The target is a thioredoxin family protein from Bacillaceae: MKQQLSYLILTSFLLTSGCWATEAVTNYPFENEEEQIITVLFSNNHTIQNESSFYDALLEFQQLYPDYDLPLTIVYEDERDIIQYFEITEFPTLLVIDGQTVELRIEGHHGKEDILNKLNSIVPQQM

The starting binder is a nanobody, numbered sequentially along its chain: QVQLVESGGGLVQAGASLRLSCAASGSISSVMILYMGWYRQAPGKQRELVAAIQNGNGFTNYADSVKGRFTISRDRAKNMVYLQMNSLKPEDTAVYYCNFYFYGGSGFYESWGQGTQVTVSS

A model of the two together, with the target as the first chain:
Amino acid sequence: MKQQLSYLILTSFLLTSGCWATEAVTNYPFENEEEQIITVLFSNNHTIQNESSFYDALLEFQQLYPDYDLPLTIVYEDERDIIQYFEITEFPTLLVIDGQTVELRIEGHHGKEDILNKLNSIVPQQM
Amino acid sequence: QVQLVESGGGLVQAGASLRLSCAASGSISSVMILYMGWYRQAPGKQRELVAAIQNGNGFTNYADSVKGRFTISRDRAKNMVYLQMNSLKPEDTAVYYCNFYFYGGSGFYESWGQGTQVTVSS
């Protein structure tokens, strides 16, 4: 029951993203503002055990930097146009995108501390 | 440890509007909110999805029966989700539940509100 409800919500988001992505393979697929930083986790259900480190790192980052807004978008493996646009070859993959520029790319299995150290590199040092 | 509280239900005539709100409280800083949604359950029926929104990007999805009449929105800063319900019909009569889907450090889980009754008379 709980997994079925979660699947329905996730399926709904996939349909929305799929419609957007299928119109233009060469176009940037998200609608974030030019100065907005977003996080995108490329996910599939077959690697869920490798994804927990990413969620753990993102959650700890949120707690360490509560004023640093880093919204998360989850993209599933059936969003083929988005996957092709960013040249994703592994799951999971985490991107941090500033405007339309990929600032950070973490591909495949990583430990939480490694991911968190990489996330810390995007925080302005003047803060 | 996150609690959800719905408000805004009531008894209205067909064609009227209602706005439902759902506020999350408790240990919000210890979880990552991924998705939020509204479900409804009429007597003798299964709970069905009405609308959902992805917290990070605001992408939405609606049941076919409510498209064009209902609008889901959220306020990320306040940890709130809303359902604007316009052009209400007797068929919309149900208990409406909000649902948040989280990552909480030991895995994924969800919370449900207590439900708020919406009754639409003809």
């Amino acid at each position: 029951m709980k997994q079925q409800l979660s699947y329905l919500i996730l399926t709904s988001f996939l349909l929305t993203s799929g419609c957007w992505a299928t119109e233009a393979v060469t176009n940037y697929p998200f609608e974030n503002e030019e100065e907005q930083i977003i996080t995108v986790l490329f996910s599939n259900n077959h690697t869920i055990q490798n994804e927990s480190s990413f969620y753990d790192a993102l959650l700890e980052f949120q707690q360490l930097y509560p004023d640093y807004d880093l919204p998360l978008t989850i993209v599933y493996e059936d969003e083929r146009d988005i996957i092709q646009y960013f040249e994703i070859t592994e799951f999971p993959t985490l991107l941090v995108i500033d405007g339309q520029t990929v600032e950070l790319r973490i591909e495949g299995h990583h430990g939480k501390e490694d991911i968190l150290n990489k996330l810390n590199s995007i925080v302005p040092q003047q803060m | 440890q996150v609690q959800l509280v719905e408000s805004g239900g009531g008894l209205v005539q067909a064609g009227a509007s209602l706005r439902l709100s759902c506020a999350a409280s408790g240990s919000i800083s210890s979880v990552m909110i991924l998705y939020m949604g509204w479900y409804r359950q009429a007597p003798g029926k299964q709970r069905e999805l009405v609308a959902a929104i992805q917290n990070g990007n605001g992408f939405t999805n609606y049941a076919d029966s409510v498209k064009g009449r209902f609008t889901i929105s959220r306020d990320r800063a306040k940890n709130m989700v809303y359902l604007q319900m316009n052009s209400l019909k007797p068929e919309d009569t149900a208990v409406y539940y909000c649902n948040f889907y989280f990552y909480g450090g030991s895995g994924f889980y969800e919370s449900w509100g207590q439900g708020t009754q919406v009754t639409v008379s003809s």

All structures and effects on binding described here are computed predictions, not measurements.

## Candidate 1

Let's talk about p.Ile28Leu + p.Met32Leu + p.Phe59Arg. The combination is predicted to help binding and becomes the baseline. In CDR1, Leu28 grazes target Gln62, while Leu32 keeps methionine's contacts with Leu58 and Leu59 on a target helix and adds Tyr55. In CDR2, position 59 trades contact with target Phe13 for a salt bridge to Glu79. The binder also shifts, and its Tyr35 loses contact with target Ile74 and Tyr76, so no single substitution can take the credit.

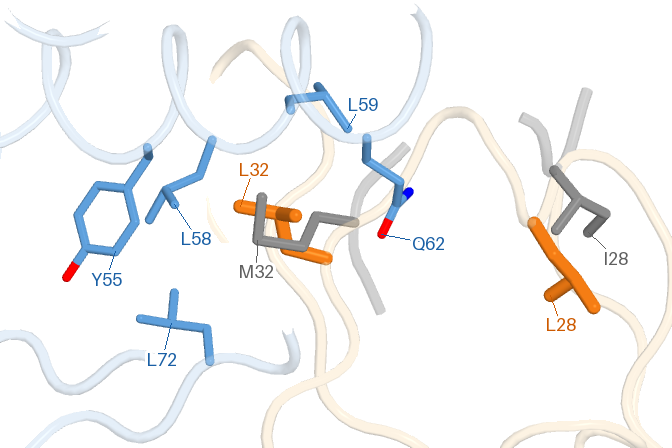
p.Met32Leu and p.Ile28Leu near target Tyr55, Leu58, Leu59 and Gln62, with old side chains gray, new ones orange and target residues blue. The close-ups each come from a single predicted structure, whose polar contacts are dashed; the text goes by what most predictions agree on, which may be fewer bonds.

## Candidate 2

Introduced into the baseline, p.Asn57Ser produces a predicted gain in binding and is carried forward. This CDR2 residue keeps its contacts with target Phe30, Glu31 and Thr73. As the pose shifts, its backbone also hydrogen-bonds to that of target Asn32, and binder Gly56 bonds to Thr73. The smaller side chain may let the loop settle closer.

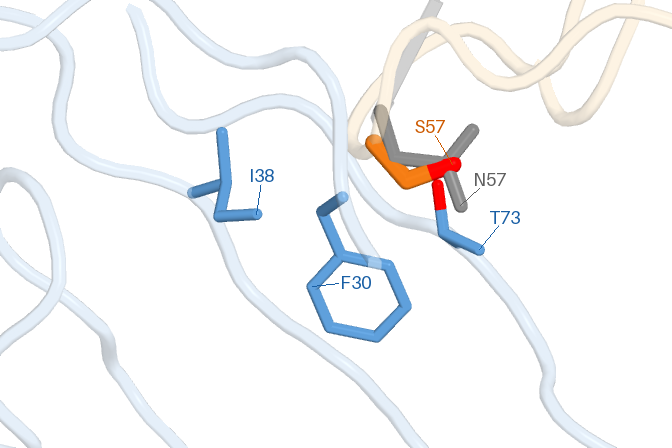
p.Asn57Ser beside target Phe30, Ile38 and Thr73.

## Candidate 3

By prediction, p.Ser30Leu + p.Gly58Lys + p.Tyr103Ile leaves the binder holding about as tightly, so the baseline stays. Leu30 remains peripheral, and Lys58 gains a salt bridge to target Glu33. In CDR3, Ile103 gives up tyrosine's contact with target Leu59 and hydrogen bond to Asp56, but keeps Tyr55 and reaches Ile48. Gains and losses may cancel.

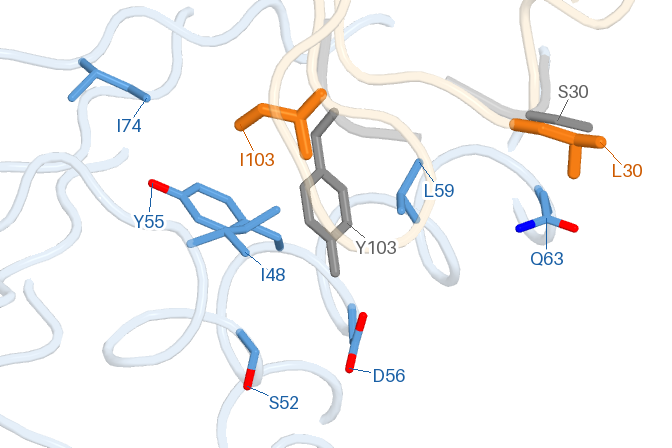
p.Tyr103Ile and p.Ser30Leu near target Ile48, Tyr55, Asp56, Leu59 and Gln63.

## Candidate 4

Consider p.Tyr103Gln. It badly hurts predicted binding and is dropped. Binder Tyr103 rests against target Tyr55 and Leu59 and hydrogen-bonds to Asp56; with glutamine, the binder cannot be placed reliably. Since isoleucine was tolerated in candidate 3, nonpolar surface probably matters more here than the ability to hydrogen-bond.

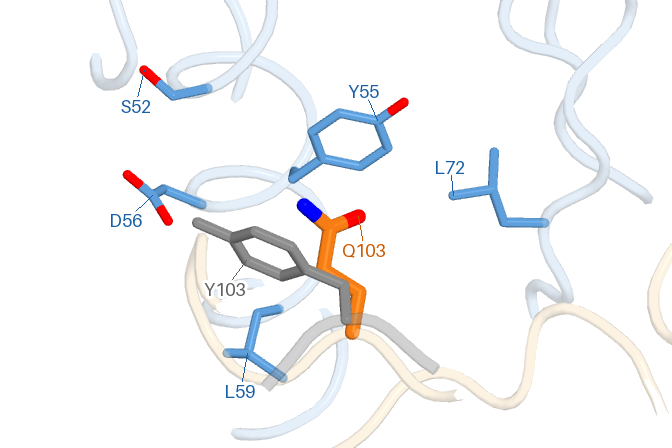
p.Tyr103Gln, laid onto the earlier design's pose, near target Tyr55, Asp56 and Leu59.

## Candidate 5

In the baseline, p.Ser29Ile + p.Leu32Asn + p.Phe108Val produces a large predicted loss in binding and is rejected. The pose becomes too uncertain to read. Beforehand, Ser29's backbone bonds to target Gln62, and both Leu32 and CDR3's Phe108 lean on target Tyr55. Making one of those hydrophobic partners polar while shrinking the other is a plausible cause.

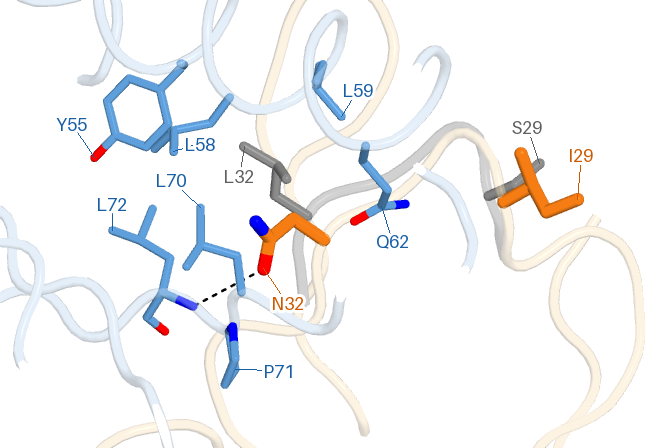
p.Leu32Asn and p.Ser29Ile near target Tyr55, Leu58, Leu59 and Gln62.

## Candidate 6

With p.Gly107Glu, the binder is expected to hold about as tightly, and the baseline stands. Neither residue at this CDR3 position makes lasting contact with the target, which may be why the added charge matters little.

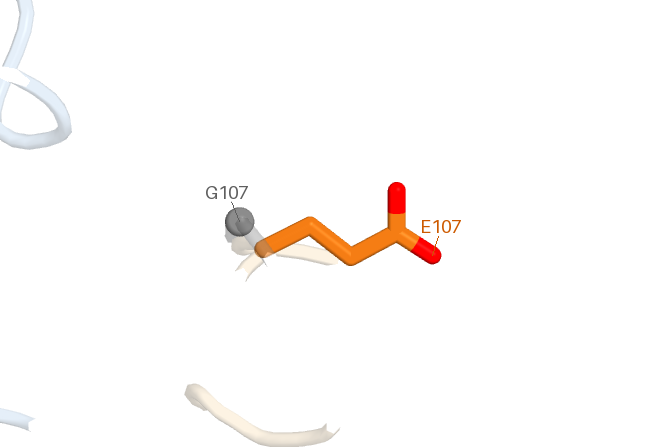
p.Gly107Glu, with no target residue close enough to draw.

## Candidate 7

Let's turn to p.Leu28Thr + p.Leu32Gly + p.Tyr103Trp. It sharply weakens predicted binding and is discarded. No dependable pose emerges. Binder Leu28 only skimmed target Gln62, but glycine removes the side chain covering target Tyr55, Leu58 and Leu59, and tryptophan may be too bulky for Tyr103's place. Their effects cannot be separated.

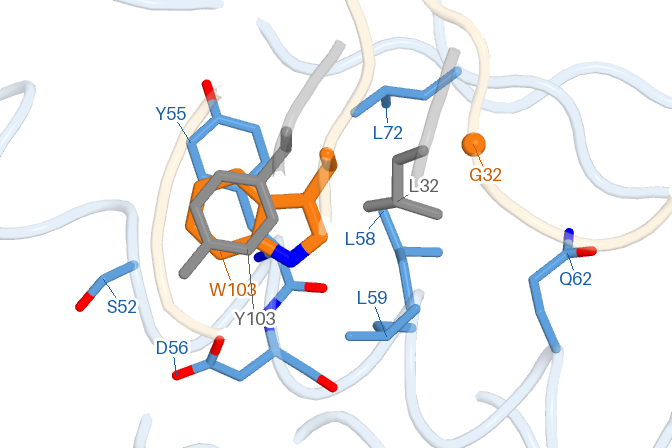
p.Tyr103Trp and p.Leu32Gly near target Tyr55, Asp56, Leu58 and Leu59.

## Candidate 8

Added to the baseline, p.Leu28Phe + p.Leu32Thr + p.Asn55His produces a large loss in modelled binding and is not kept. Phe28 gains a backbone hydrogen bond to target Gln62, and CDR2's His55 settles against target Pro71. Thr32, however, retains only target Leu59, losing Tyr55 and Leu58. A shorter, more polar residue seems to cover this hydrophobic patch poorly.

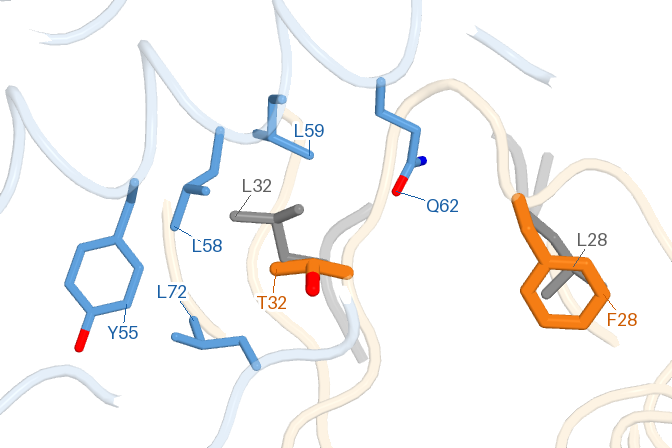
p.Leu32Thr and p.Leu28Phe near target Tyr55, Leu58, Leu59 and Gln62.

## Candidate 9

The prediction for p.Ser30Asn is about equally tight binding, so the baseline remains. Where serine brushed the target helix, Asn30 hydrogen-bonds to its Gln63, while binder Tyr103 loses target Leu59. A bond at the rim may gain little because water competes for the same groups.

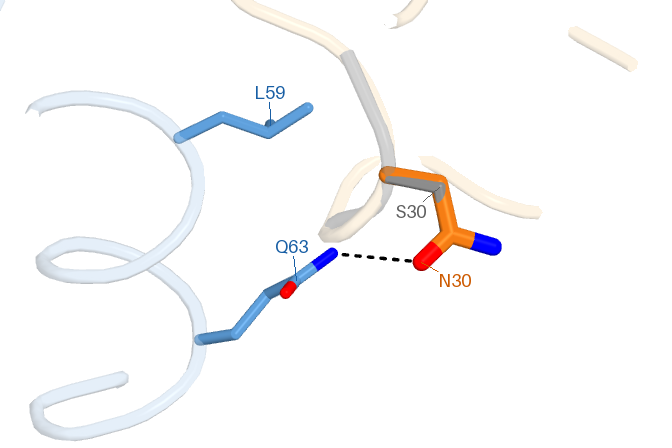
p.Ser30Asn beside target Leu59 and Gln63.

## Candidate 10

Now take p.Gln54Glu + p.Asn55Arg + p.Gly107Glu. It helps predicted binding and becomes the baseline. Arg55 turns asparagine's glancing contacts into a salt bridge with target Asp69 and packing against Pro71. Glu54 sits more loosely on target Thr73 than glutamine did, and Glu107 just reaches target Ile48.

Elsewhere, the backbones of binder Leu28 and Ser29 gain bonds to target Gln62 and Gln63, and framework Arg76 bonds to the backbone of target Ile37. The bonds gained in candidate 2 disappear. Arginine suits the acidic target loop, but these contacts cannot establish which substitution matters.

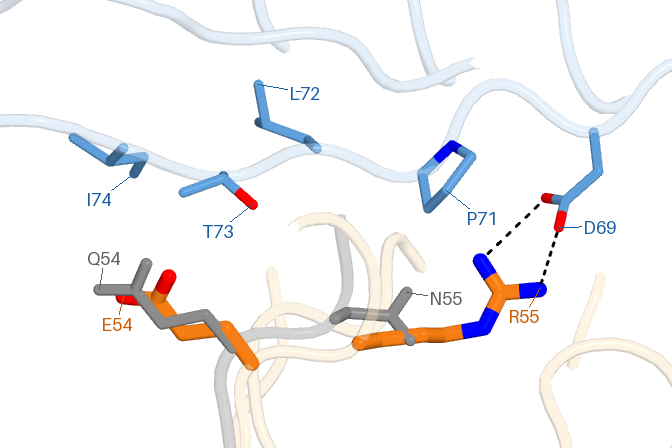
p.Asn55Arg and p.Gln54Glu near target Asp69, Pro71, Thr73 and Ile74.

## Candidate 11

Introduced into the baseline, p.Val31Ala produces no net change in predicted binding and is left out. This CDR1 residue bonds to target Gln62 through its backbone, which alanine preserves. Binder Leu32 exchanges target Tyr55 and Leu59 for Leu72, and Phe108 loses target Ile74, without evident cost.

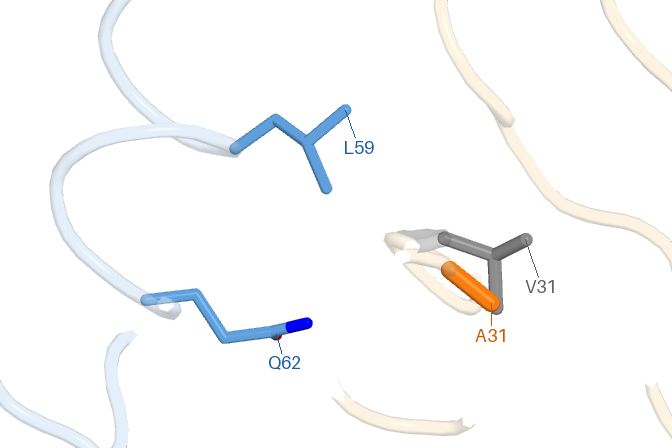
p.Val31Ala beside target Leu59 and Gln62.

## Candidate 12

In the model, p.Phe108Met leaves the binder attached about as tightly, and the baseline keeps phenylalanine. Methionine still lies against target Ile48 and Tyr55, though no longer Ile74. A large, flexible hydrophobic side chain can apparently stand in for the ring.

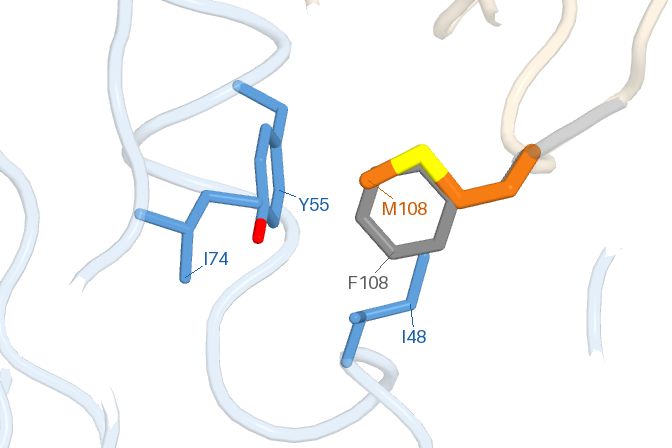
p.Phe108Met, with the old binder laid onto the new pose, near target Ile48, Tyr55 and Ile74.

## Candidate 13

Let's revisit p.Ser30Asn on the current baseline. It does not appreciably change predicted binding and is not adopted. Asn30 again replaces light contact with a hydrogen bond to target Gln63. No other contact is lost this time, suggesting that the bond itself is worth little.

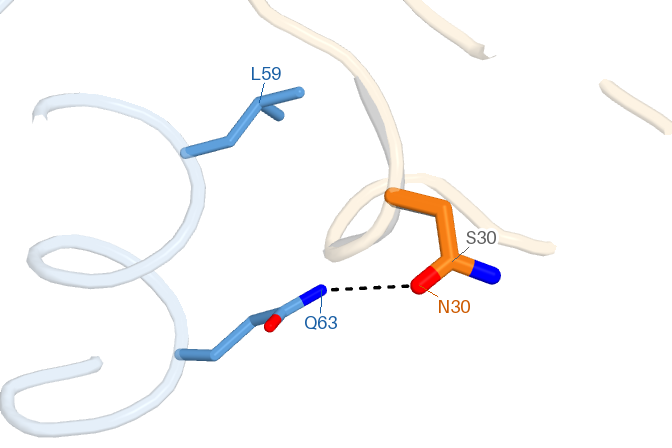
p.Ser30Asn next to target Leu59 and Gln63.

## Candidate 14

Applied to the baseline, the reversion p.Arg55Asn produces no net change in computed binding, so arginine stays. The salt bridge to target Asp69 goes, as do binder Leu28's bond to Gln62 and Arg76's bonds to Gln36 and Ile37. In return, binder Glu54 packs against target Thr73 and the bonds from candidate 2 reappear. CDR2 seems to have comparable alternative arrangements, and Arg55 alone does not explain candidate 10.

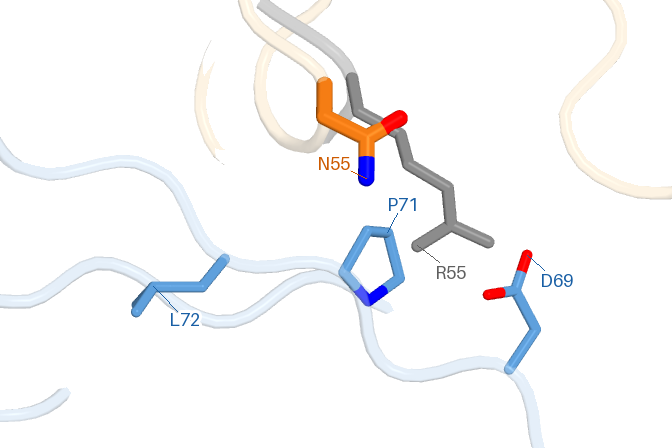
p.Arg55Asn near target Asp69, Pro71 and Leu72.

## Candidate 15

According to the prediction, p.Leu28Thr + p.Leu32Val + p.Arg55Asn leaves the binder holding less tightly, and it is set aside. Thr28 loses the backbone bond to target Gln62, and Asn55 the salt bridge to Asp69. Val32 touches target Leu59 and Leu72 but gives up Tyr55 and Leu58. Because the reversion alone was neutral, the CDR1 substitutions are the likelier cause, perhaps through valine's shorter reach.

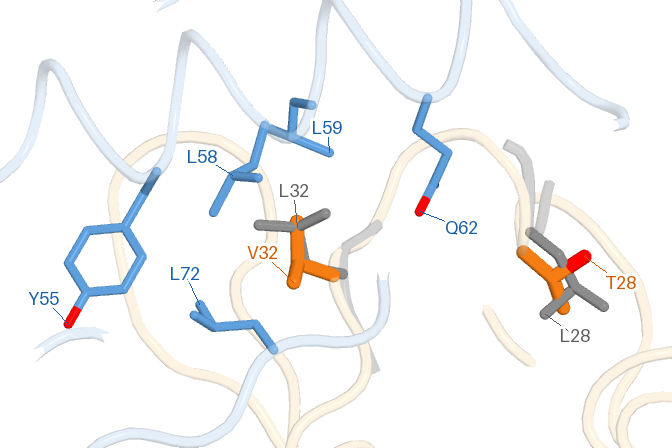
p.Leu32Val and p.Leu28Thr near target Tyr55, Leu58, Leu59, Gln62 and Leu72.

## Candidate 16

Let's talk about p.Val31Asp + p.Glu54Gln + p.Thr60Val. It greatly hurts predicted binding and is rejected. Asp31 keeps the backbone bond to target Gln62, Gln54 only grazes target Thr73, and Val60 loses a faint contact with target Glu31. Binder Ser29, Arg55 and Arg76 lose contact with target Gln63, Pro71 and Gln36, respectively. These changes hardly explain so large a drop, though a charge near target Leu59 may be unfavorable.

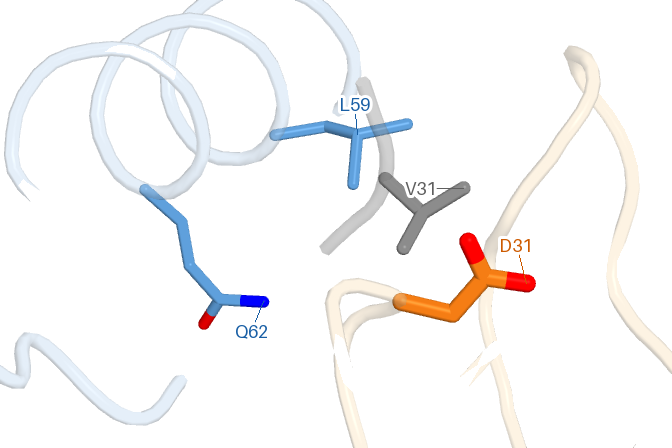
p.Val31Asp beside target Leu59 and Gln62.

## What this target wants

The best design overall is candidate 10, with a confidently modelled interface and far better predicted binding than the start. It carries p.Ile28Leu + p.Met32Leu + p.Gln54Glu + p.Asn55Arg + p.Asn57Ser + p.Phe59Arg + p.Gly107Glu.

Its sequence is: QVQLVESGGGLVQAGASLRLSCAASGSLSSVLILYMGWYRQAPGKQRELVAAIERGSGRTNYADSVKGRFTISRDRAKNMVYLQMNSLKPEDTAVYYCNFYFYGGSEFYESWGQGTQVTVSS

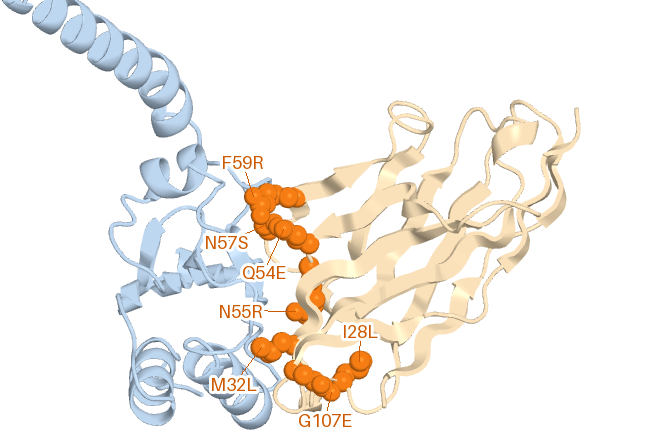
The whole final complex, with the target pale blue, the binder pale orange and side chains that differ from the start as orange spheres.

The predictions favor hydrophobic coverage of the target helix and neighboring strand. Binder Leu32 covers Tyr55, Leu58 and Leu59, Leu34 meets Leu72 and Ile74, and Tyr103 and a large nonpolar residue at 108 sit against Ile48 and Tyr55.

Around this core, the favored design bonds its CDR1 backbone to target Gln62 and Gln63 and places a small serine at 57 against target Phe30 and Thr73. Binder Arg59 pairs with target Glu79, and Arg76 and the replaceable Arg55 pair with Asp69. Binder positions 30 and 107 appear tolerant, and 31 accepts alanine.

The predictions argue against glutamine at binder position 103 and, less firmly, aspartate at 31. They also disfavor shorter or polar residues at 32: every replacement of Leu32 fares worse, although always alongside other substitutions.